Side-chain choices in a minibinder for a Micromonospora PE domain-containing protein

The target is a PE domain-containing protein from Micromonospora.

Target sequence, possibly a single domain: MDADVMALARQAGQALVAAMASDAWAVVRDGLTRVYARLDESRAKEVAAALEDSRSSVLAGRSSPEFVATRWQGRLEALLEVYPNQAERLRDVVVHATSLAGADFGRQAGGGTSTSGNGQIIASNTGGGIIWS

Starting binder sequence: SFLDEAKKAARQVNKLKTLKDTRKKVKKALKRFDRILKKMPPTNSVKVLSRLVSSFTKYVDKLASIEELRGVIQSIVDATEDYIFSHSNQ

All structures here are modelled complexes of target and binder, and all outcomes are predictions drawn from them, not measurements.

Problem: What does F85I, in helix 4 of the binder, do to the starting design?

Solution: The mutant is level with the start in silico. An aromatic ring gives way to a branched hydrophobic side chain, but neither version is placed reliably enough on the target to compare contacts. The start remains the working design, which is replaced only when a mutant outperforms it.

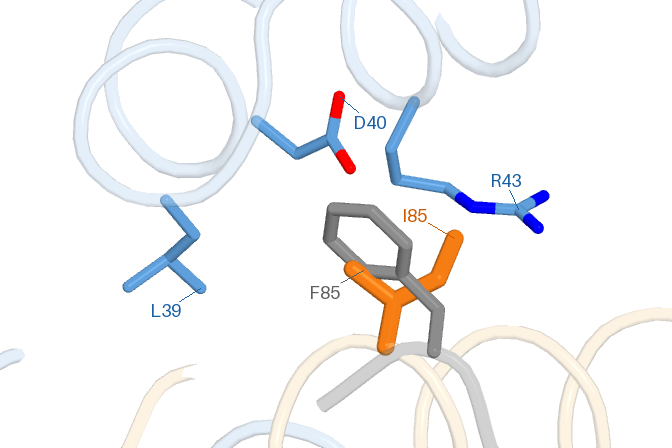
Binder mutation F85I, with the old side chain in gray, the new one in orange, and target L39, D40 and R43 in blue. Dashes in these pictures mark polar contacts in a single prediction; some don't hold up in repeat predictions, and the text doesn't count them.

Problem: How does G71W, also in binder helix 4, compare?

Solution: Predicted binding is about the same, and glycine stays. The smallest residue becomes the largest, yet the binder's placement is uncertain with either.

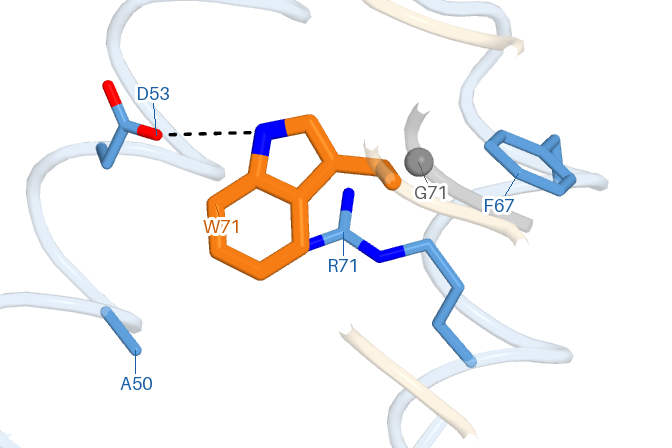
Binder mutation G71W with target A50, D53, F67 and R71.

Problem: What follows from S75D in the same helix?

Solution: The mutant underperforms in silico and is set aside. A neutral hydroxyl becomes a negative carboxylate, but without a dependable pose for either design, contacts cannot explain the loss.

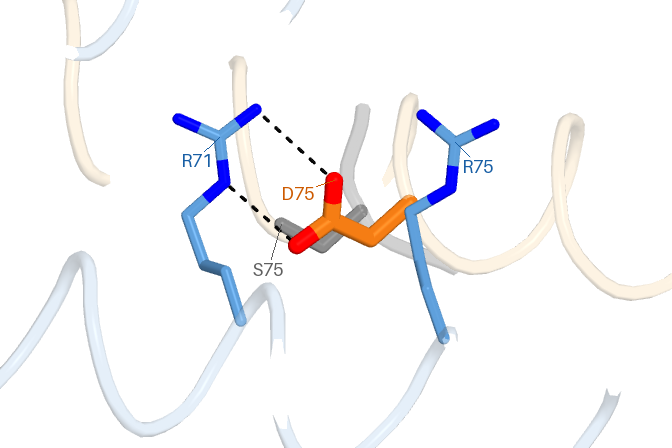
Binder mutation S75D with target R71 and R75.

Problem: How does Q90L, at the binder's C-terminal tip, fare?

Solution: It makes little difference by the score, so glutamine stays. Leucine removes a polar amide, and the complex remains poorly defined.

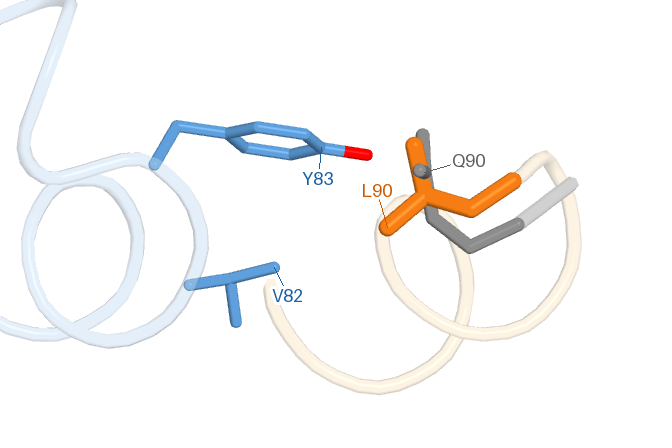
Binder mutation Q90L with target V82 and Y83.

Problem: What is the effect of N44G in binder helix 3?

Solution: The modelled interface improves, and N44G joins the working design. The binder now takes a well-defined position, in which G44 only grazes target E81. So slight a contact hardly explains the gain. Glycine may relieve crowding or allow a backbone shape that seats the helix better.

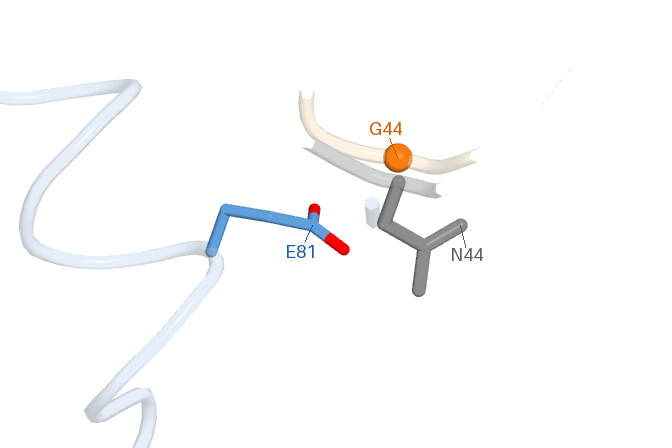
Binder mutation N44G with target E81.

Problem: With N44G in place, what does V48Y in binder helix 3 do?

Solution: It is predicted to weaken binding greatly, so valine stays. Binder V48 rests against target E77 and A78, whereas the tyrosine mutant has no reliable placement. The large ring probably does not fit where the helices come close.

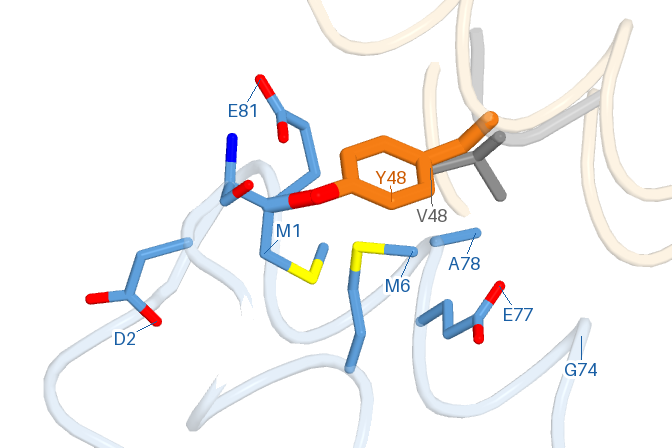
Binder mutation V48Y with target M1, D2, M6, G74, E77, A78 and E81.

Problem: How does S75D in helix 4 fare now that the binder carries G44?

Solution: The mutant is a poorer predicted binder and is dropped. Binder S75 lies against target R71 and hydrogen-bonds to it, and with aspartate the pose becomes uncertain. A nearby arginine does not guarantee a useful salt bridge, perhaps because the carboxylate is badly oriented or costly to strip of water.

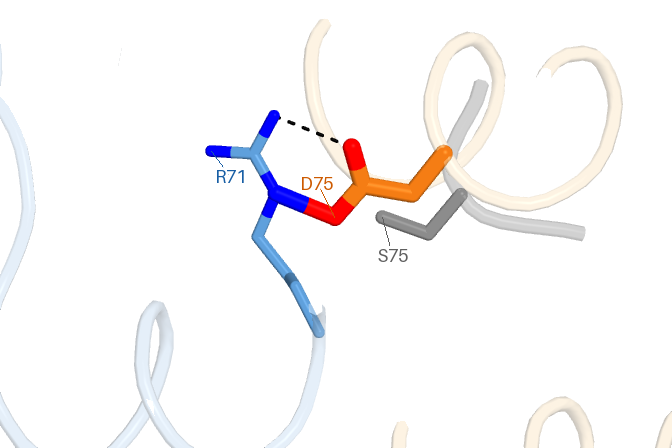
Binder mutation S75D with target R71.

Problem: What happens with E67A in binder helix 4?

Solution: The modelled interface deteriorates, and glutamate is retained. Binder E67 hydrogen-bonds to target S57 and lies along target R62, forming a salt bridge with it. Alanine can make neither polar interaction, which likely explains why the mutant loses its defined placement.

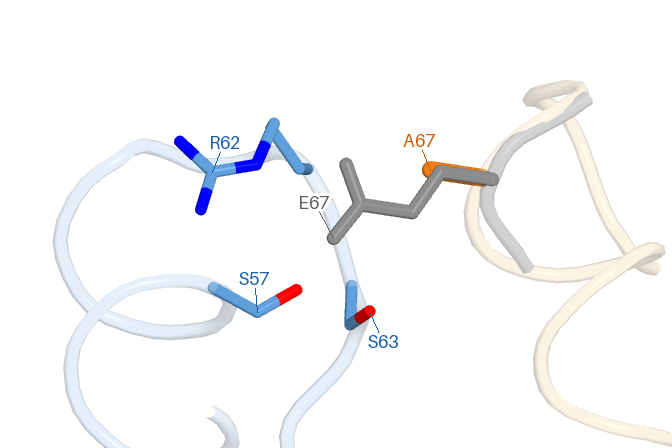
Binder mutation E67A with target S57, R62 and S63.

Problem: What comes of F85G in binder helix 4?

Solution: The prediction hardly moves, and the mutation is not kept. Binder F85 leans on target D40 and R43, while glycine only brushes R43. The ring's contacts appear to contribute little.

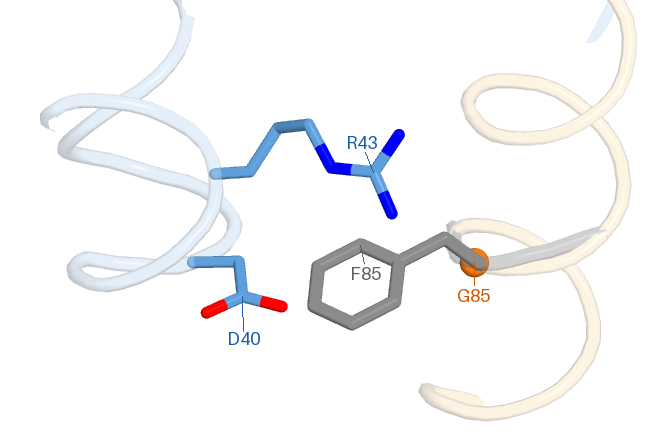
Binder mutation F85G with target D40 and R43.

Problem: How does V48L in binder helix 3 compare with the working design?

Solution: It is inferior by the score, so V48 stays. Valine's fit against target E77 and A78 gives way to an uncertain pose. Leucine is just one carbon larger and costs less than tyrosine does, a pattern that suggests limited room.

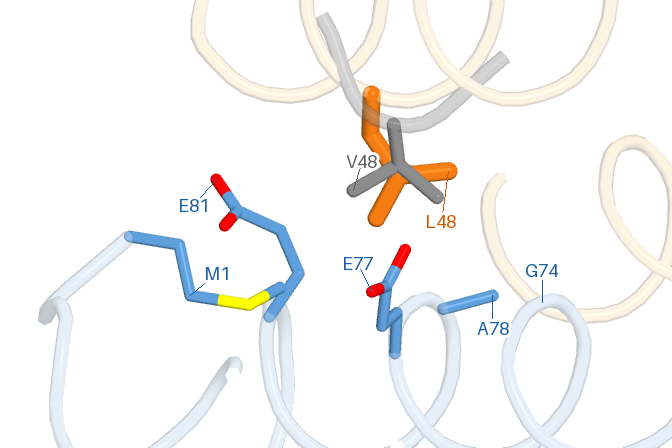
Binder mutation V48L with target M1, G74, E77, A78 and E81.

Problem: What does F85I in helix 4 do in the binder carrying G44?

Solution: The two designs are about equal in silico, and F85 stays. Isoleucine keeps the contact with target R43 but not with D40, and binder D78 gains a backbone hydrogen bond with R43. These changes seem either minor or offsetting.

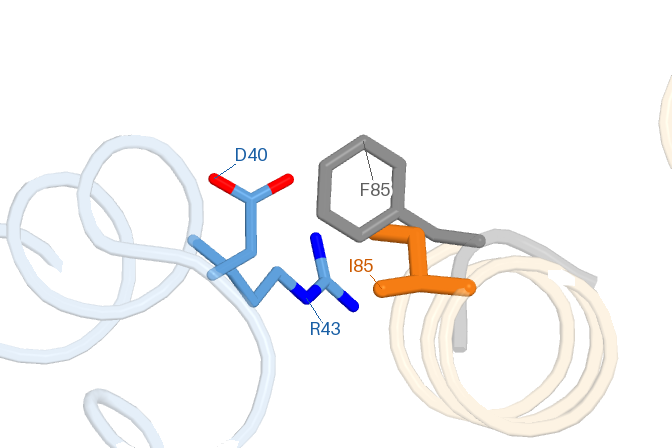
Binder mutation F85I with target D40 and R43.

Problem: What is the result of E68Q in binder helix 4?

Solution: The mutant underperforms by a wide margin in silico and is discarded. Binder E68 nestles among target R62, S63 and F67 and hydrogen-bonds to the backbone of target S64. With glutamine, no trustworthy pose emerges. The side chains are similar in size, so the carboxylate probably matters, both as a hydrogen-bond acceptor and as a negative charge near R62.

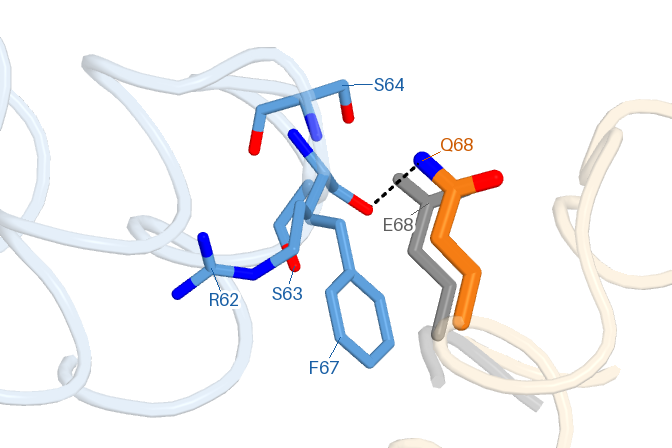
Binder mutation E68Q with target R62, S63, S64 and F67.

Problem: How does Y83L in binder helix 4 fare?

Solution: It is a far better predicted binder, and Y83L is carried forward alongside N44G. Tyrosine contacts target V82, whereas leucine settles against target A78 and E81. The smaller aliphatic group plausibly fits more closely over the alanine methyl and the carbon stem of the glutamate.

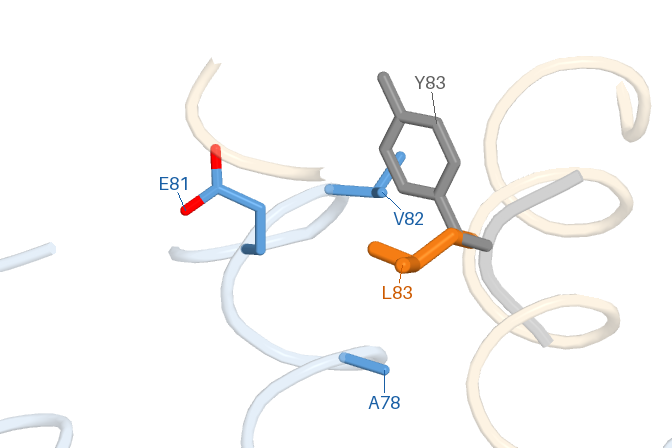
Binder mutation Y83L with target A78, E81 and V82.

Problem: What follows from Y59L in binder helix 3?

Solution: The mutation is predicted to strengthen binding greatly and enters the working design. Tyrosine touches and hydrogen-bonds to target E66 and T70, while leucine lies against target E66 and F67. Elsewhere, binder K62 gains a salt bridge to target E66, binder E68 gains a hydrogen bond to target S64, and binder D78 loses its salt bridge to target R75. A compact nonpolar side chain may seat this helix better than one that hydrogen-bonds to T70.

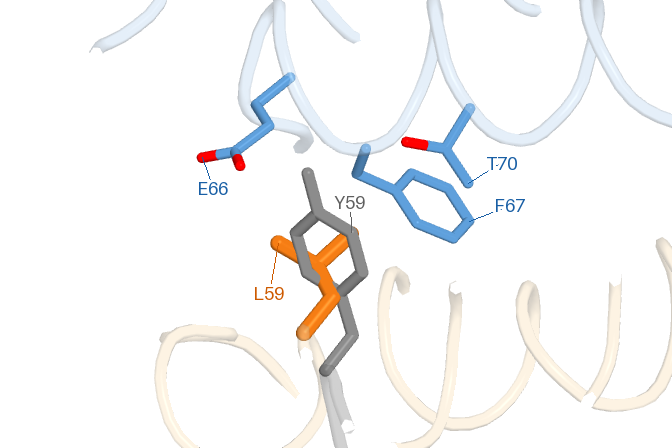
Binder mutation Y59L with target E66, F67 and T70.

Problem: With both leucines in place, what does F85V in binder helix 4 do?

Solution: Predicted binding is essentially unchanged, as is the working design. Phenylalanine and valine each only skim target R43, so there seems little to gain or lose.

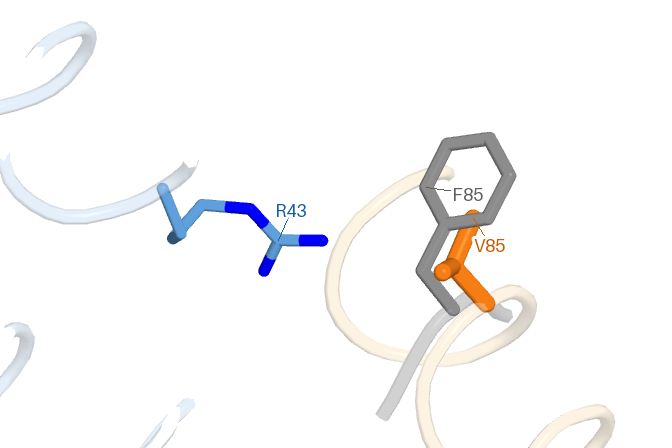
Binder mutation F85V with target R43.

Problem: How does S75Y in binder helix 4 compare?

Solution: It roughly ties by the score, and serine stays. Tyrosine preserves the contact and hydrogen bond with target R71 and also reaches target F67, while binder L59 picks up target T70. However, binder F56 loses its contact with target R71, binder G71 its backbone hydrogen bond there, and binder E68 its added hydrogen bond to target S64. The gains and losses may cancel.

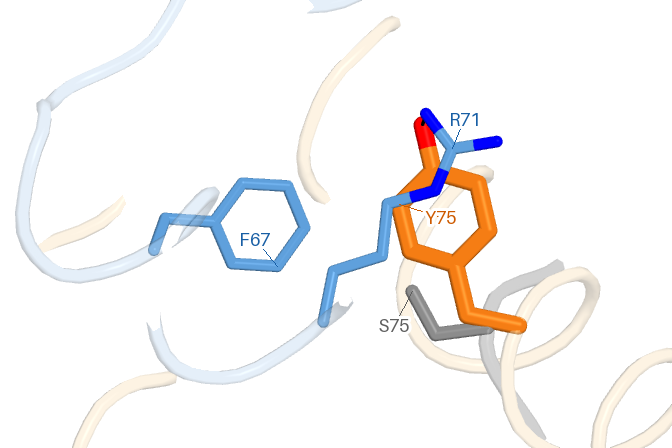
Binder mutation S75Y with target F67 and R71.

Problem: What is the effect of L59R in binder helix 3?

Solution: The mutant is a poorer predicted binder, so leucine is retained. Arginine forms a salt bridge with target E66 and touches and hydrogen-bonds to target T70, but gives up target F67. Binder D78 regains its bridge to target R75, while binder K62 loses its bridge to E66. This resembles the tyrosine arrangement, supporting the inference that nonpolar fit counts for more here than polar bonds.

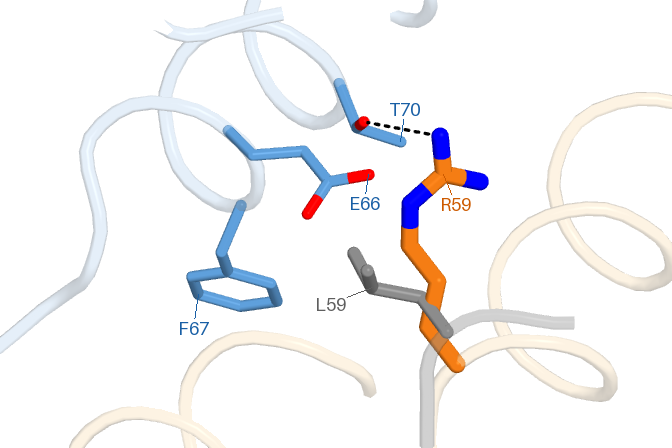
Binder mutation L59R with target E66, F67 and T70.

Problem: What happens with L63F, in the loop between binder helices 3 and 4?

Solution: The modelled interface is about as good as before, and L63 stays. Both side chains rest on target F67. Binder L59 shifts from target F67 to T70, and the salt bridge from binder K62 to target E66 disappears, suggesting that neither lost contact is indispensable.

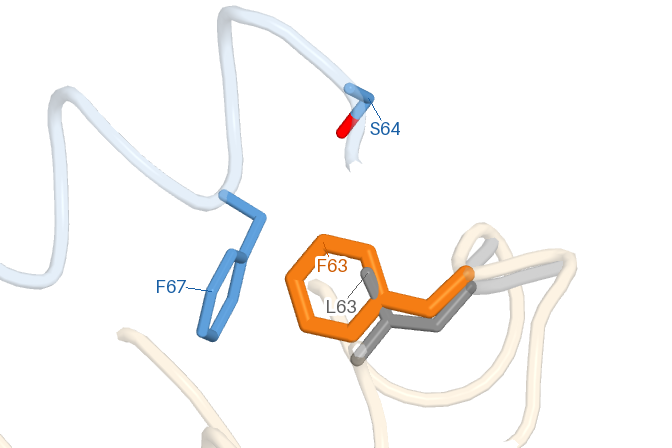
Binder mutation L63F with target S64 and F67.

Problem: What comes of F85E in binder helix 4?

Solution: The mutant performs much like the working design in silico and is not adopted. Glutamate turns a glancing contact with target R43 into a salt bridge, but also sits near the negative target D40. Repulsion may offset attraction, or this position may simply matter little, as its other mutants suggest.

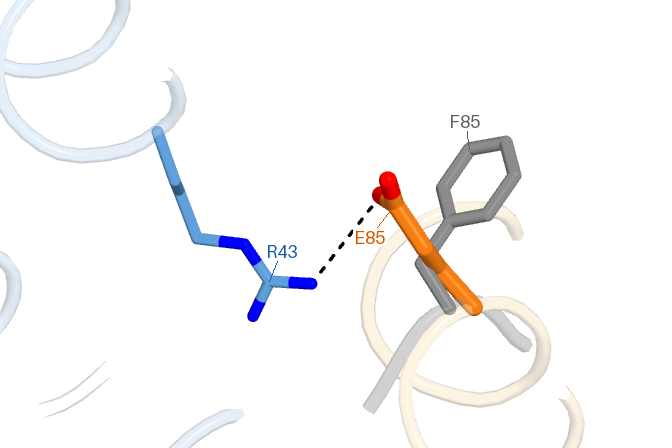
Binder mutation F85E with target R43.

The best design overall carries N44G, Y59L and Y83L, and is a far better predicted binder than the start, with a confidently modelled interface.

Its sequence: SFLDEAKKAARQVNKLKTLKDTRKKVKKALKRFDRILKKMPPTGSVKVLSRLVSSFTKLVDKLASIEELRGVIQSIVDATEDLIFSHSNQ

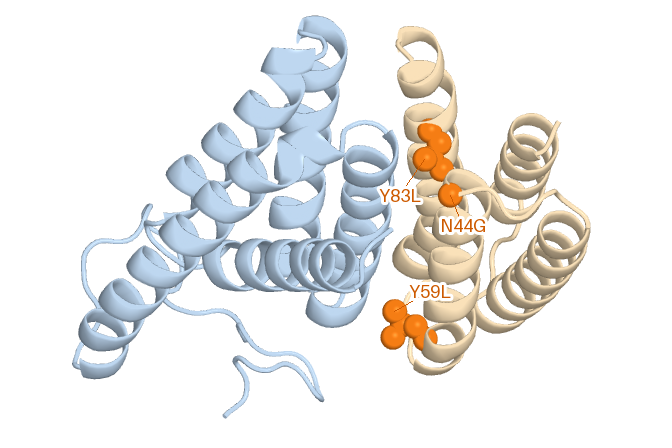
The whole final complex, with the target in pale blue, the binder in pale orange, and side chains that differ from the start as orange spheres.

For this target, the predictions favor modestly sized nonpolar side chains at binder positions 48, 59 and 83. Valine at 48 and leucine at 83 cover the area around target A78 and E81. Leucine at 59 joins binder F56, L63 and V72 around target F67. Glycine is favored over asparagine at binder position 44.

They also favor glutamates at binder positions 67 and 68, facing target S57 and the loop from R62 to S64, and a neutral hydroxyl at 75, facing target R71. Binder R51 pairs with target E77, and binder D82 with target R43 and R75, although no mutant tests those salt bridges. Binder position 85 tolerates every replacement tried, and 63 accepts leucine or phenylalanine.

The binder changes to avoid, by these predictions, are larger residues at 48, tyrosine or arginine at 59, tyrosine at 83, aspartate at 75, and loss of the carboxylate at 67 or 68.